# Substitutions in a nanobody against a Maf-like protein

The target is a Maf-like protein from Rhabditida, possibly a single domain of it.

Target sequence: MKRNNEKYDVIIASDTVIYFDGEIVGKPEDAKDAFRTLQRLRGKEHLVYTGVALGYSDGSEEVFTEETRVEFGDYPDRIIKQYVDSGEPLTRAGSYGIQEYGAVFVRAIHGCFSNVVGLPIYRVHSALVAKGIL

Starting nanobody, numbered sequentially along the chain: QVQLVESGGGLVQPGGSLRLSCAASGFTFSDYDMNWYRQVPGQGLEWVTSIATDGKPYYADSVKGRFTVSRDNPKSTVSLQMNSLKPEDTGVYYCMAFRNGYLNEKHWGQGTQVTVSS

Structure prediction before any mutation:
């Protein structure tokens, strides 16, 4: 991480995973795997977990995990096919991205929206405020 | 009252063709997406193709280029032309009508057997 000429640097590292049916659901292997994953999640809930590590210039650290529950709708297979053909899901854990066309699969979320995107911004911002950096 | 009846299944050699038909009654056909699914022995139910209310078709990769779905709204029928058939295409083919709404509506046919064997 680079050093900032402002007086203080913060290093933010995060990793986001999706849990469903007792297992981690990673990036799909290919389009067929993405299609099957979206069929598996249909009409059900899954959990999004992001581990966050904040490293401060005073040498201290803060580590936490943010959990968000995501509810998927009862979308038809042709909608899954259209999304998979776009290529968007091939680089995303759980075979979807909530920010773009993948939003059509999400009926509701219970928790932090930005956590589902990949970084729980509210909680990170709160930590930085508490530390006196913001 | 709502009824979907599939027909046109049978026994065919690899490389052959079949045309399936699904006749619908008891609902406003033009309001529904029409779908074909198949039950392959030893596997779960597999989506094959859909044709939306506007006539746009969608295909599973395993059948694209070999199968052609069409609908005839005045006759309340959906058809599936299956060419270049393979043993892997063997199964019971089901017609399914789907409509988005406050509660999604799904209606299934009874199925028709397709067997591809030499």
């Amino acid at each position: 991480m680079k050093r900032n000429n402002e007086k203080y640097d913060v290093i933010i590292a995060s990793d986001t995973v999706i849990y469903f049916d007792g297992e981690i659901v990673g990036k799909p292997e290919d389009a067929k795997d993405a299609f099957r994953t979206l069929q598996r999640l249909r009409g059900k809930e899954h959990l999004v977990y992001t581990g966050v590590a904040l490293g401060y210039s005073d040498g201290s650290e803060e580590v936490f995990t943010e959990e968000t529950r995501v509810e998927f709708g009862d979308y038809p297979d042709r909608i899954i096919k259209q999304y998979v053909d776009s290529g968007e899901p091939l680089t995303r854990a759980g075979s979807y991205g909530i920010q773009e066309y993948g939003a059509v699969f999400v009926r509701a979320i219970h928790g932090c929206f930005s956590n589902v995107v990949g970084l729980p911004i509210y909680r990170v911002h709160s930590a930085l405020v508490a530390k006196g950096i913001l | 009252q709502v009824q979907l009846v599939e027909s046109g299944g049978g026994l065919v050699q690899p490389g052959g063709s079949l045309r399936l038909s699904c006749a619908a009654s008891g609902f406003t056909f033009s309001d529904y997406d029409m779908n074909w699914y198949r039950q392959v022995p030893g596997q779960g139910l597999e989506w094959v193709t859909s044709i939306a209310t506007d006539g746009k078709p969608y295909y599973a990769d395993s059948v694209k280029g070999r199968f052609t779905v069409s609908r005839d709204n005045p006759k309340s029928t959906v058809s599936l032309q299956m060419n270049s058939l393979k043993p892997e295409d063997t199964g019971v083919y089901y017609c399914m009508a789907f409509r988005n709404g406050y509660l999604n509506e799904k209606h299934w046919g009874q199925g028709t057997q397709v067997t591809v064997s030499s």

All structures and outcomes here come from computation, and none has been measured experimentally.

## Y58F/N100Y/N104H

Q: In the binder, CDR2's Y58 rests against target R78 and Q82, while in CDR3, N100 has no steady partner and N104 hydrogen-bonds to the backbone of target D74. What does Y58F/N100Y/N104H do?

A: Predicted binding is improved, and this candidate becomes the parent sequence. The pose shifts: F58 keeps the same partners, Y100 meets target P76, and H104 lies against D74 without the hydrogen bond. An aromatic ring covering proline is a plausible gain, but no substitution is tested separately here.

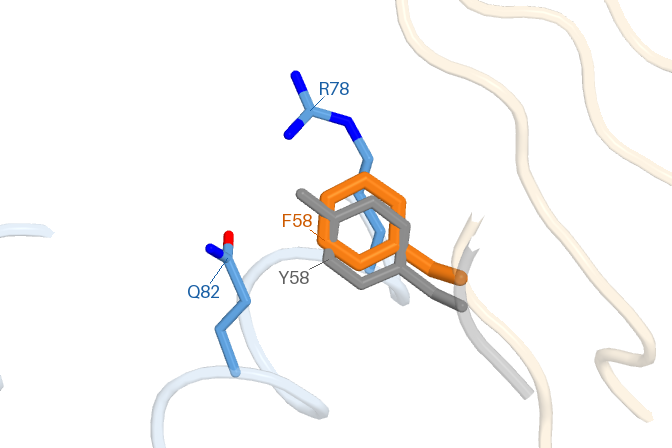
Y58F beside target R78 and Q82, with the old side chain gray, the new one orange and target residues blue. These views use one predicted model apiece and draw its polar contacts as dashes; some don't hold up in repeat predictions, and the text doesn't count them.

## S50P/Y100W

Q: Binder S50, in CDR2, touches target R78, and Y100 covers target P76. How does S50P/Y100W fare?

A: The candidate is far less likely to bind, by the model, and has no reliable placement. Proline may distort the strand carrying position 50, or tryptophan may be too bulky.

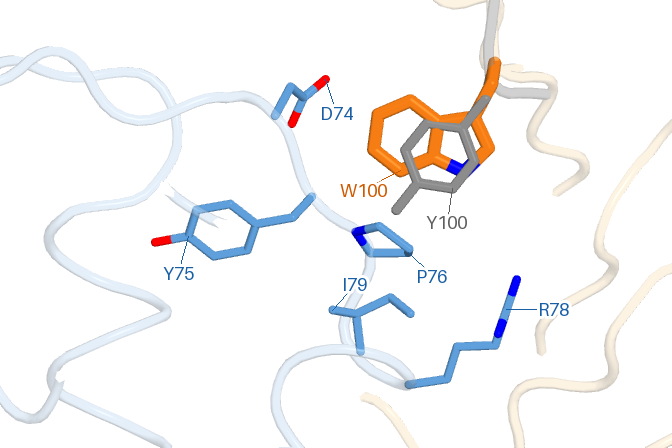
Y100W overlaid on the parent's pose, near target D74, Y75, P76, R78 and I79.

## S50R/Y59R

Q: Binder S50 sits against target R78, while Y59, also in CDR2, only grazes target K81. What follows from S50R/Y59R?

A: Predicted binding drops sharply, leaving no dependable pose. Both substitutions put positive charge near positive target side chains, so repulsion is a likely cause.

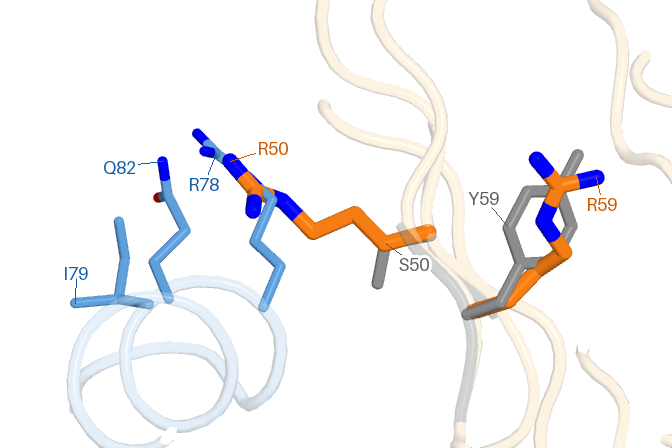
S50R/Y59R overlaid on the parent's pose, near target R78, I79 and Q82.

## D33G

Q: In CDR1, binder D33 lies against target R78 and forms a salt bridge with it. What happens with D33G?

A: This substitution alone greatly reduces predicted binding, and the model cannot settle on a complex. Glycine offers neither charge nor side-chain contact, which suggests that the pairing with R78 anchors the binder.

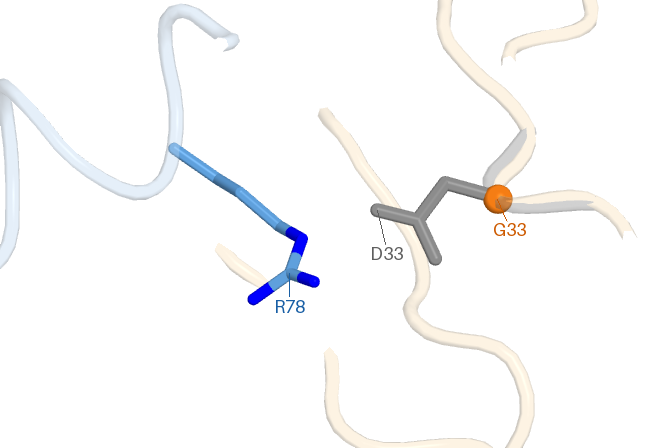
D33G overlaid on the parent's pose, beside target R78.

## D33L/F58Y/F98H

Q: Binder D33 pairs with target R78, F58 contacts R78 and Q82, and CDR3's F98 touches target P76. Where does D33L/F58Y/F98H lead?

A: To a candidate much less likely to bind, by the model, with no trustworthy pose. Leucine resembles aspartate in shape but cannot form the salt bridge. That loss may be enough, though the other substitutions could contribute.

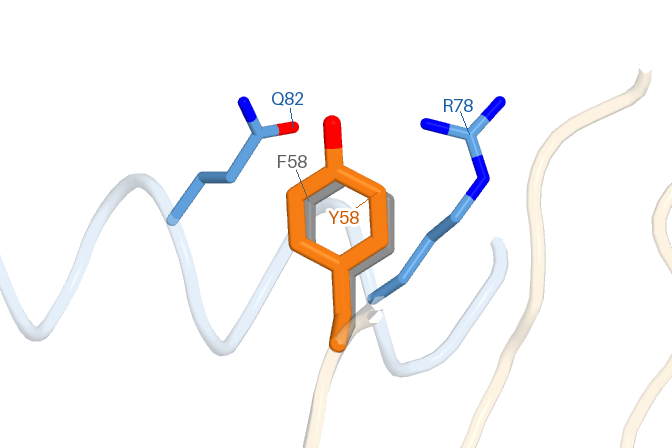
F58Y overlaid on the parent's pose, beside target R78 and Q82.

## D33R

Q: Binder D33 faces target R78 with a negative charge. What comes of reversing it with D33R?

A: Predicted binding is greatly reduced, and the nanobody's position becomes uncertain. A longer, positive side chain probably turns attraction to R78 into repulsion.

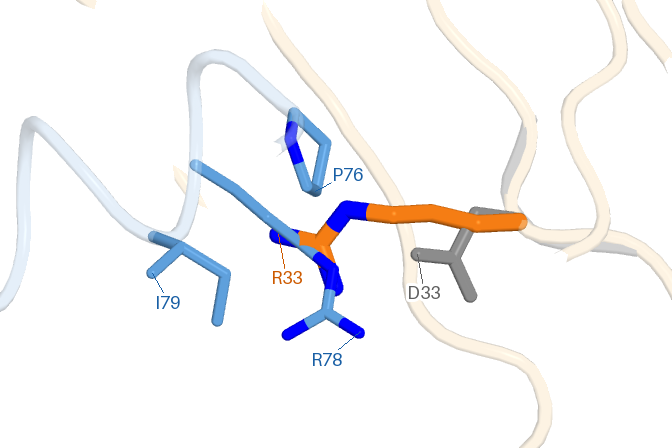
D33R overlaid on the parent's pose, near target P76, R78 and I79.

## S50D/F58H/K106Y

Q: Binder S50 and F58 both touch target R78, F58 also meets Q82, and CDR3's K106 forms a salt bridge with target D74. How does S50D/F58H/K106Y compare?

A: The model rates binding far less likely and finds no convincing arrangement. Aspartate might seem suited to R78, but it could crowd the site or clash in charge with binder D33. The candidate also loses the K106 salt bridge and makes position 58 more polar, so the cause is unresolved.

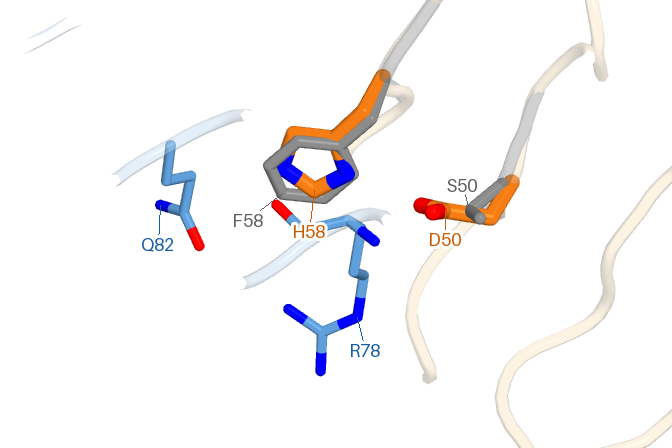
F58H and S50D overlaid on the parent's pose, beside target R78 and Q82.

## F58M/F98Y

Q: Binder F58 lies along target R78 and Q82, and F98 along target P76. What is the effect of F58M/F98Y?

A: Predicted binding is reduced. Yet M58 keeps the old partners and adds target K81, while Y98 retains P76 and hydrogen-bonds to the backbone of target D74. These contacts do not explain the decline, though flexible methionine may support R78 less well than a flat ring.

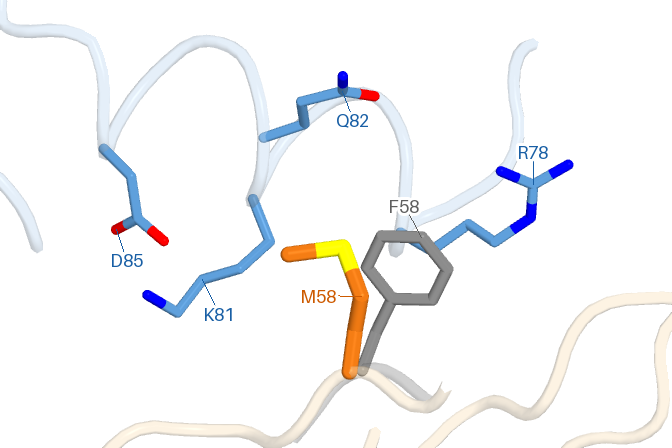
F58M among target R78, K81, Q82 and D85.

## Y100F

Q: Binder Y100 rests on target P76. What happens when Y100F removes its hydroxyl?

A: Predicted binding is essentially unchanged, and the parent sequence keeps Y100. F100 still covers P76 and also reaches target I79. In this background, the ring appears sufficient.

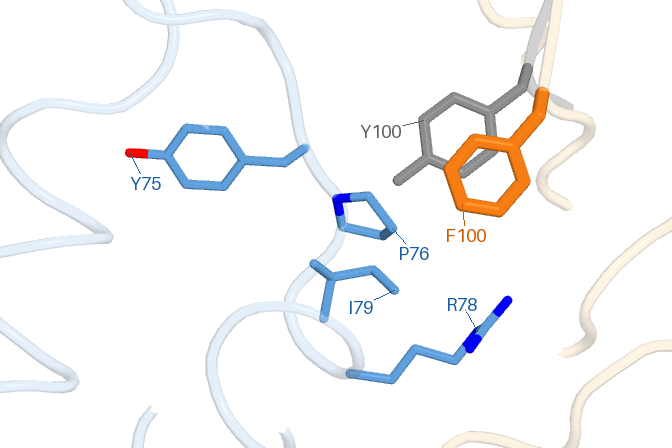
Y100F near target Y75, P76, R78 and I79.

## Y59N/Y100D/K106N

Q: Binder Y59 brushes target K81, Y100 covers target P76, and K106 pairs with target D74. What does Y59N/Y100D/K106N bring?

A: A steep fall in predicted binding, with no reliable pose. The ring over P76 and the charge opposite D74 disappear together, and either loss could matter. D100 also brings negative charge toward a loop that already carries an aspartate.

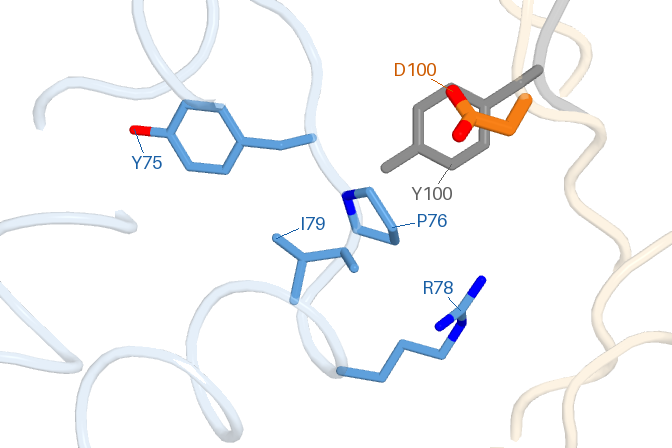
Y100D overlaid on the parent's pose, near target Y75, P76, R78 and I79.

## D31R/Y102P

Q: Neither binder D31, in CDR1, nor Y102, in CDR3, makes steady contact with the target. How does D31R/Y102P turn out?

A: The candidate is more likely to bind, by the model, and becomes the parent sequence. Neither new residue holds a contact, so direct interactions do not explain the gain. Proline might stiffen CDR3, whose Y100 now touches target Y75 as well as P76, but the substitutions are not separated.

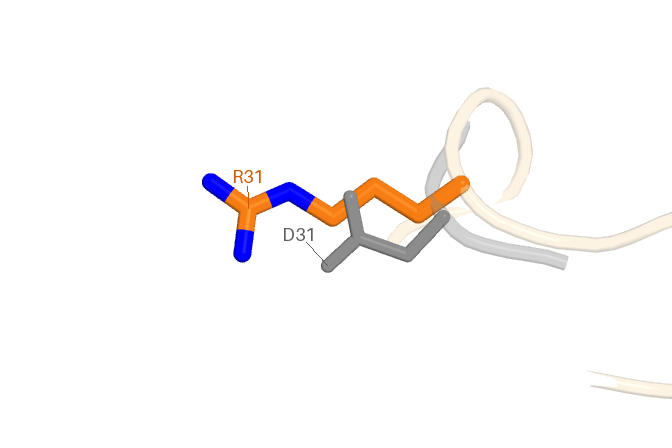
D31R, with no target residue close enough to be drawn.

## D33Y/F58P/Y100R

Q: Binder D33 and F58 flank target R78, F58 also touches Q82, and Y100 lies on target Y75 and P76. What results from D33Y/F58P/Y100R?

A: Binding becomes far less likely in the model, which cannot place the nanobody with confidence. The salt bridge to R78 and both original rings are removed, and proline may disturb the backbone. Any of these could be responsible.

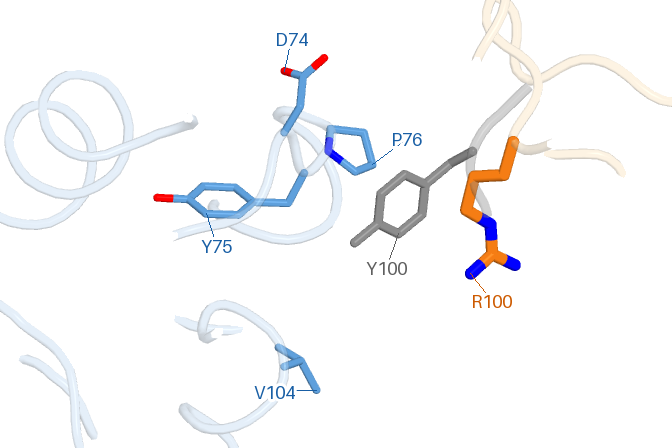
Y100R overlaid on the parent's pose, near target D74, Y75, P76 and V104.

## S50Y/F58G

Q: Binder S50 touches target R78, and F58 touches R78 and Q82. What if S50Y/F58G moves the aromatic ring from one position to the other?

A: Predicted binding suffers heavily, and no pose is dependable. Tyrosine may not fit where serine sits, while glycine leaves nothing to lie along R78 and Q82.

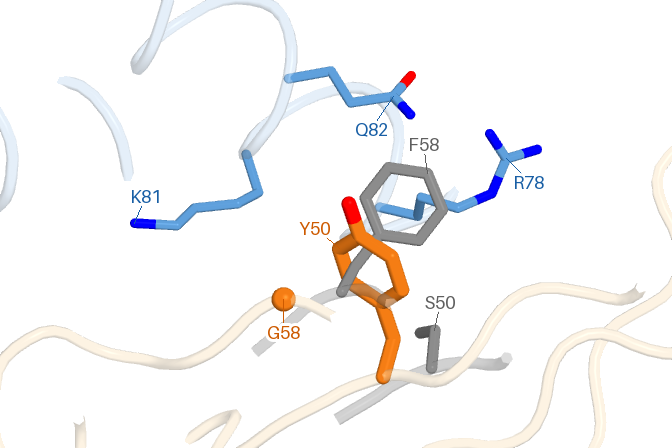
S50Y/F58G near target R78, K81 and Q82.

## F58Y

Q: Binder F58 contacts target R78 and Q82. What does F58Y, a return to the starting residue, do by itself?

A: Predicted binding stays about level, so the parent sequence retains F58. Y58 keeps R78 but loses Q82, and binder Y100 picks up target I79. Either ring seems adequate, suggesting that the first candidate's gain comes mainly from its CDR3 substitutions.

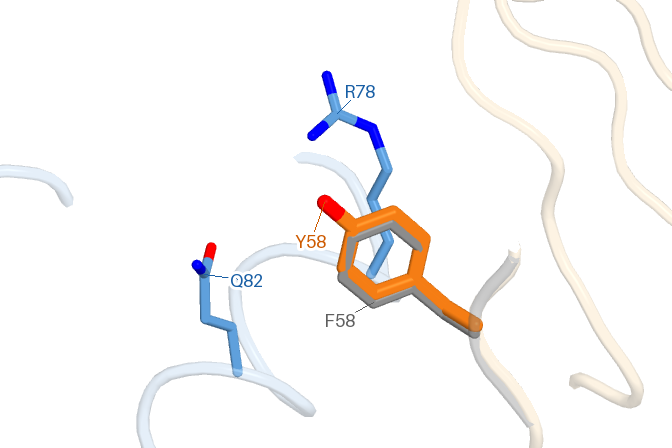
F58Y beside target R78 and Q82.

## Y100F

Q: With R31 and P102 in the parent sequence, binder Y100 touches target Y75 and P76. How does Y100F fare in this setting?

A: Predicted binding is reduced. F100 keeps P76 but loses Y75, while binder framework residue W47 gains contact with target R78. The hydroxyl may matter only once the tyrosine reaches Y75, which would explain why the same substitution is neutral in the earlier background.

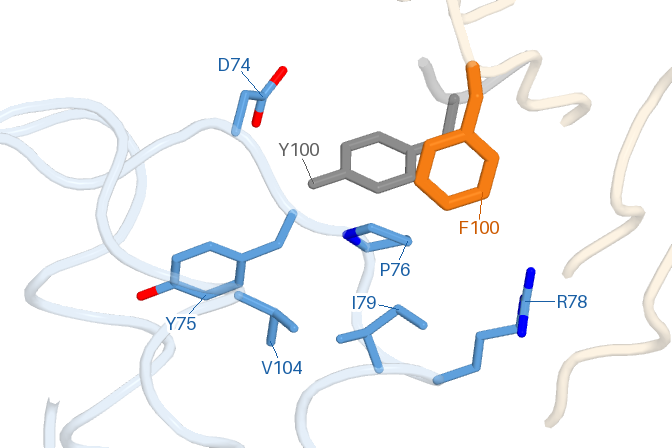
Y100F near target D74, Y75, P76, R78, I79 and V104.

## F98E

Q: Binder F98 sits against target P76. What happens when F98E exchanges its ring for an acidic side chain?

A: Predicted binding improves, making this the parent sequence. E98 still touches P76, and binder H104 gains a hydrogen bond to the backbone of target D74. Glutamate's methylene groups may supply enough contact while its slimmer shape lets CDR3 settle closer. No salt bridge to E98 appears.

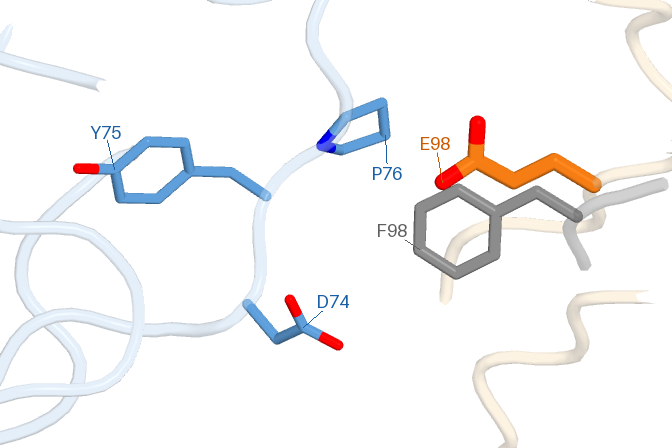
F98E beside target D74, Y75 and P76.

## D33T/F58M/Y100W

Q: Binder D33 pairs with target R78, F58 meets R78 and Q82, and Y100 covers target Y75 and P76. What does the model make of D33T/F58M/Y100W?

A: It finds binding much less likely and offers no firm placement. Threonine cannot replace the charge at position 33. M58 and W100 each appear in earlier candidates with reduced predicted binding, though neither is ever tested alone.

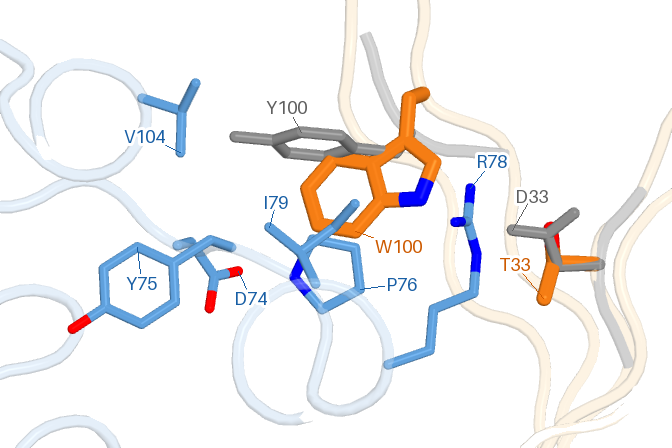
Y100W and D33T overlaid on the parent's pose, near target D74, Y75, P76, R78, I79 and V104.

## D33Q/H104N

Q: Binder D33 forms its salt bridge with target R78, and H104 lies against target D74, hydrogen-bonding to its backbone. What follows from D33Q/H104N?

A: Predicted binding is sharply reduced, and the pose is unresolved. Asparagine makes that backbone bond in the starting design, so neutral glutamine at position 33 is the stronger suspect, although both may contribute.

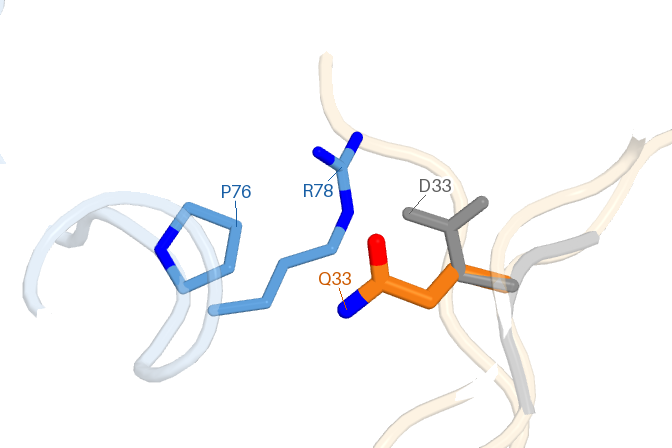
D33Q overlaid on the parent's pose, beside target P76 and R78.

## What this target wants from a binder

The best design carries D31R/Y58F/F98E/N100Y/Y102P/N104H. By the model it is far more likely to bind than the starting nanobody, with an interface predicted at moderate confidence.

Its sequence: QVQLVESGGGLVQPGGSLRLSCAASGFTFSRYDMNWYRQVPGQGLEWVTSIATDGKPFYADSVKGRFTVSRDNPKSTVSLQMNSLKPEDTGVYYCMAERYGPLHEKHWGQGTQVTVSS

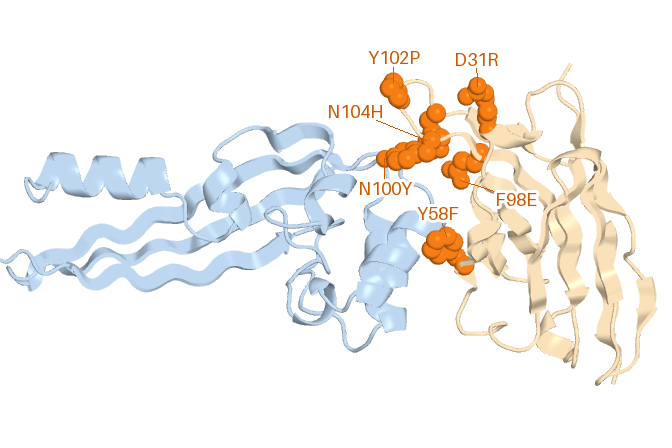
The whole final complex, with the target pale blue, the binder pale orange and side chains that differ from the start as orange spheres.

Around the target's helical R78, the predictions favor aspartate at binder position 33, small serine at 50, and phenylalanine or tyrosine at 58. The evidence is clearest for D33, since every candidate replacing it loses much of its predicted binding. Position 50 changes only alongside other substitutions, so its preference is less certain.

Along the target loop from D74 to P76, they favor binder E98 against P76, Y100 over Y75 and P76, H104 at the backbone of D74, and positive K106 opposite its charge. R31 and P102 are favored as a pair, without steady target contacts.

The binder's framework contacts persist but remain untested: Y37 hydrogen-bonds to target D77, W47 rests against target F35, D77 and K81, and D61 forms a salt bridge with K81.

The predictions argue against removing the charge at binder position 33 or placing positive residues opposite target R78 and K81. More tentatively, they disfavor bulk or proline at 50, loss of the ring at 58 or 100, and loss of the lysine at 106.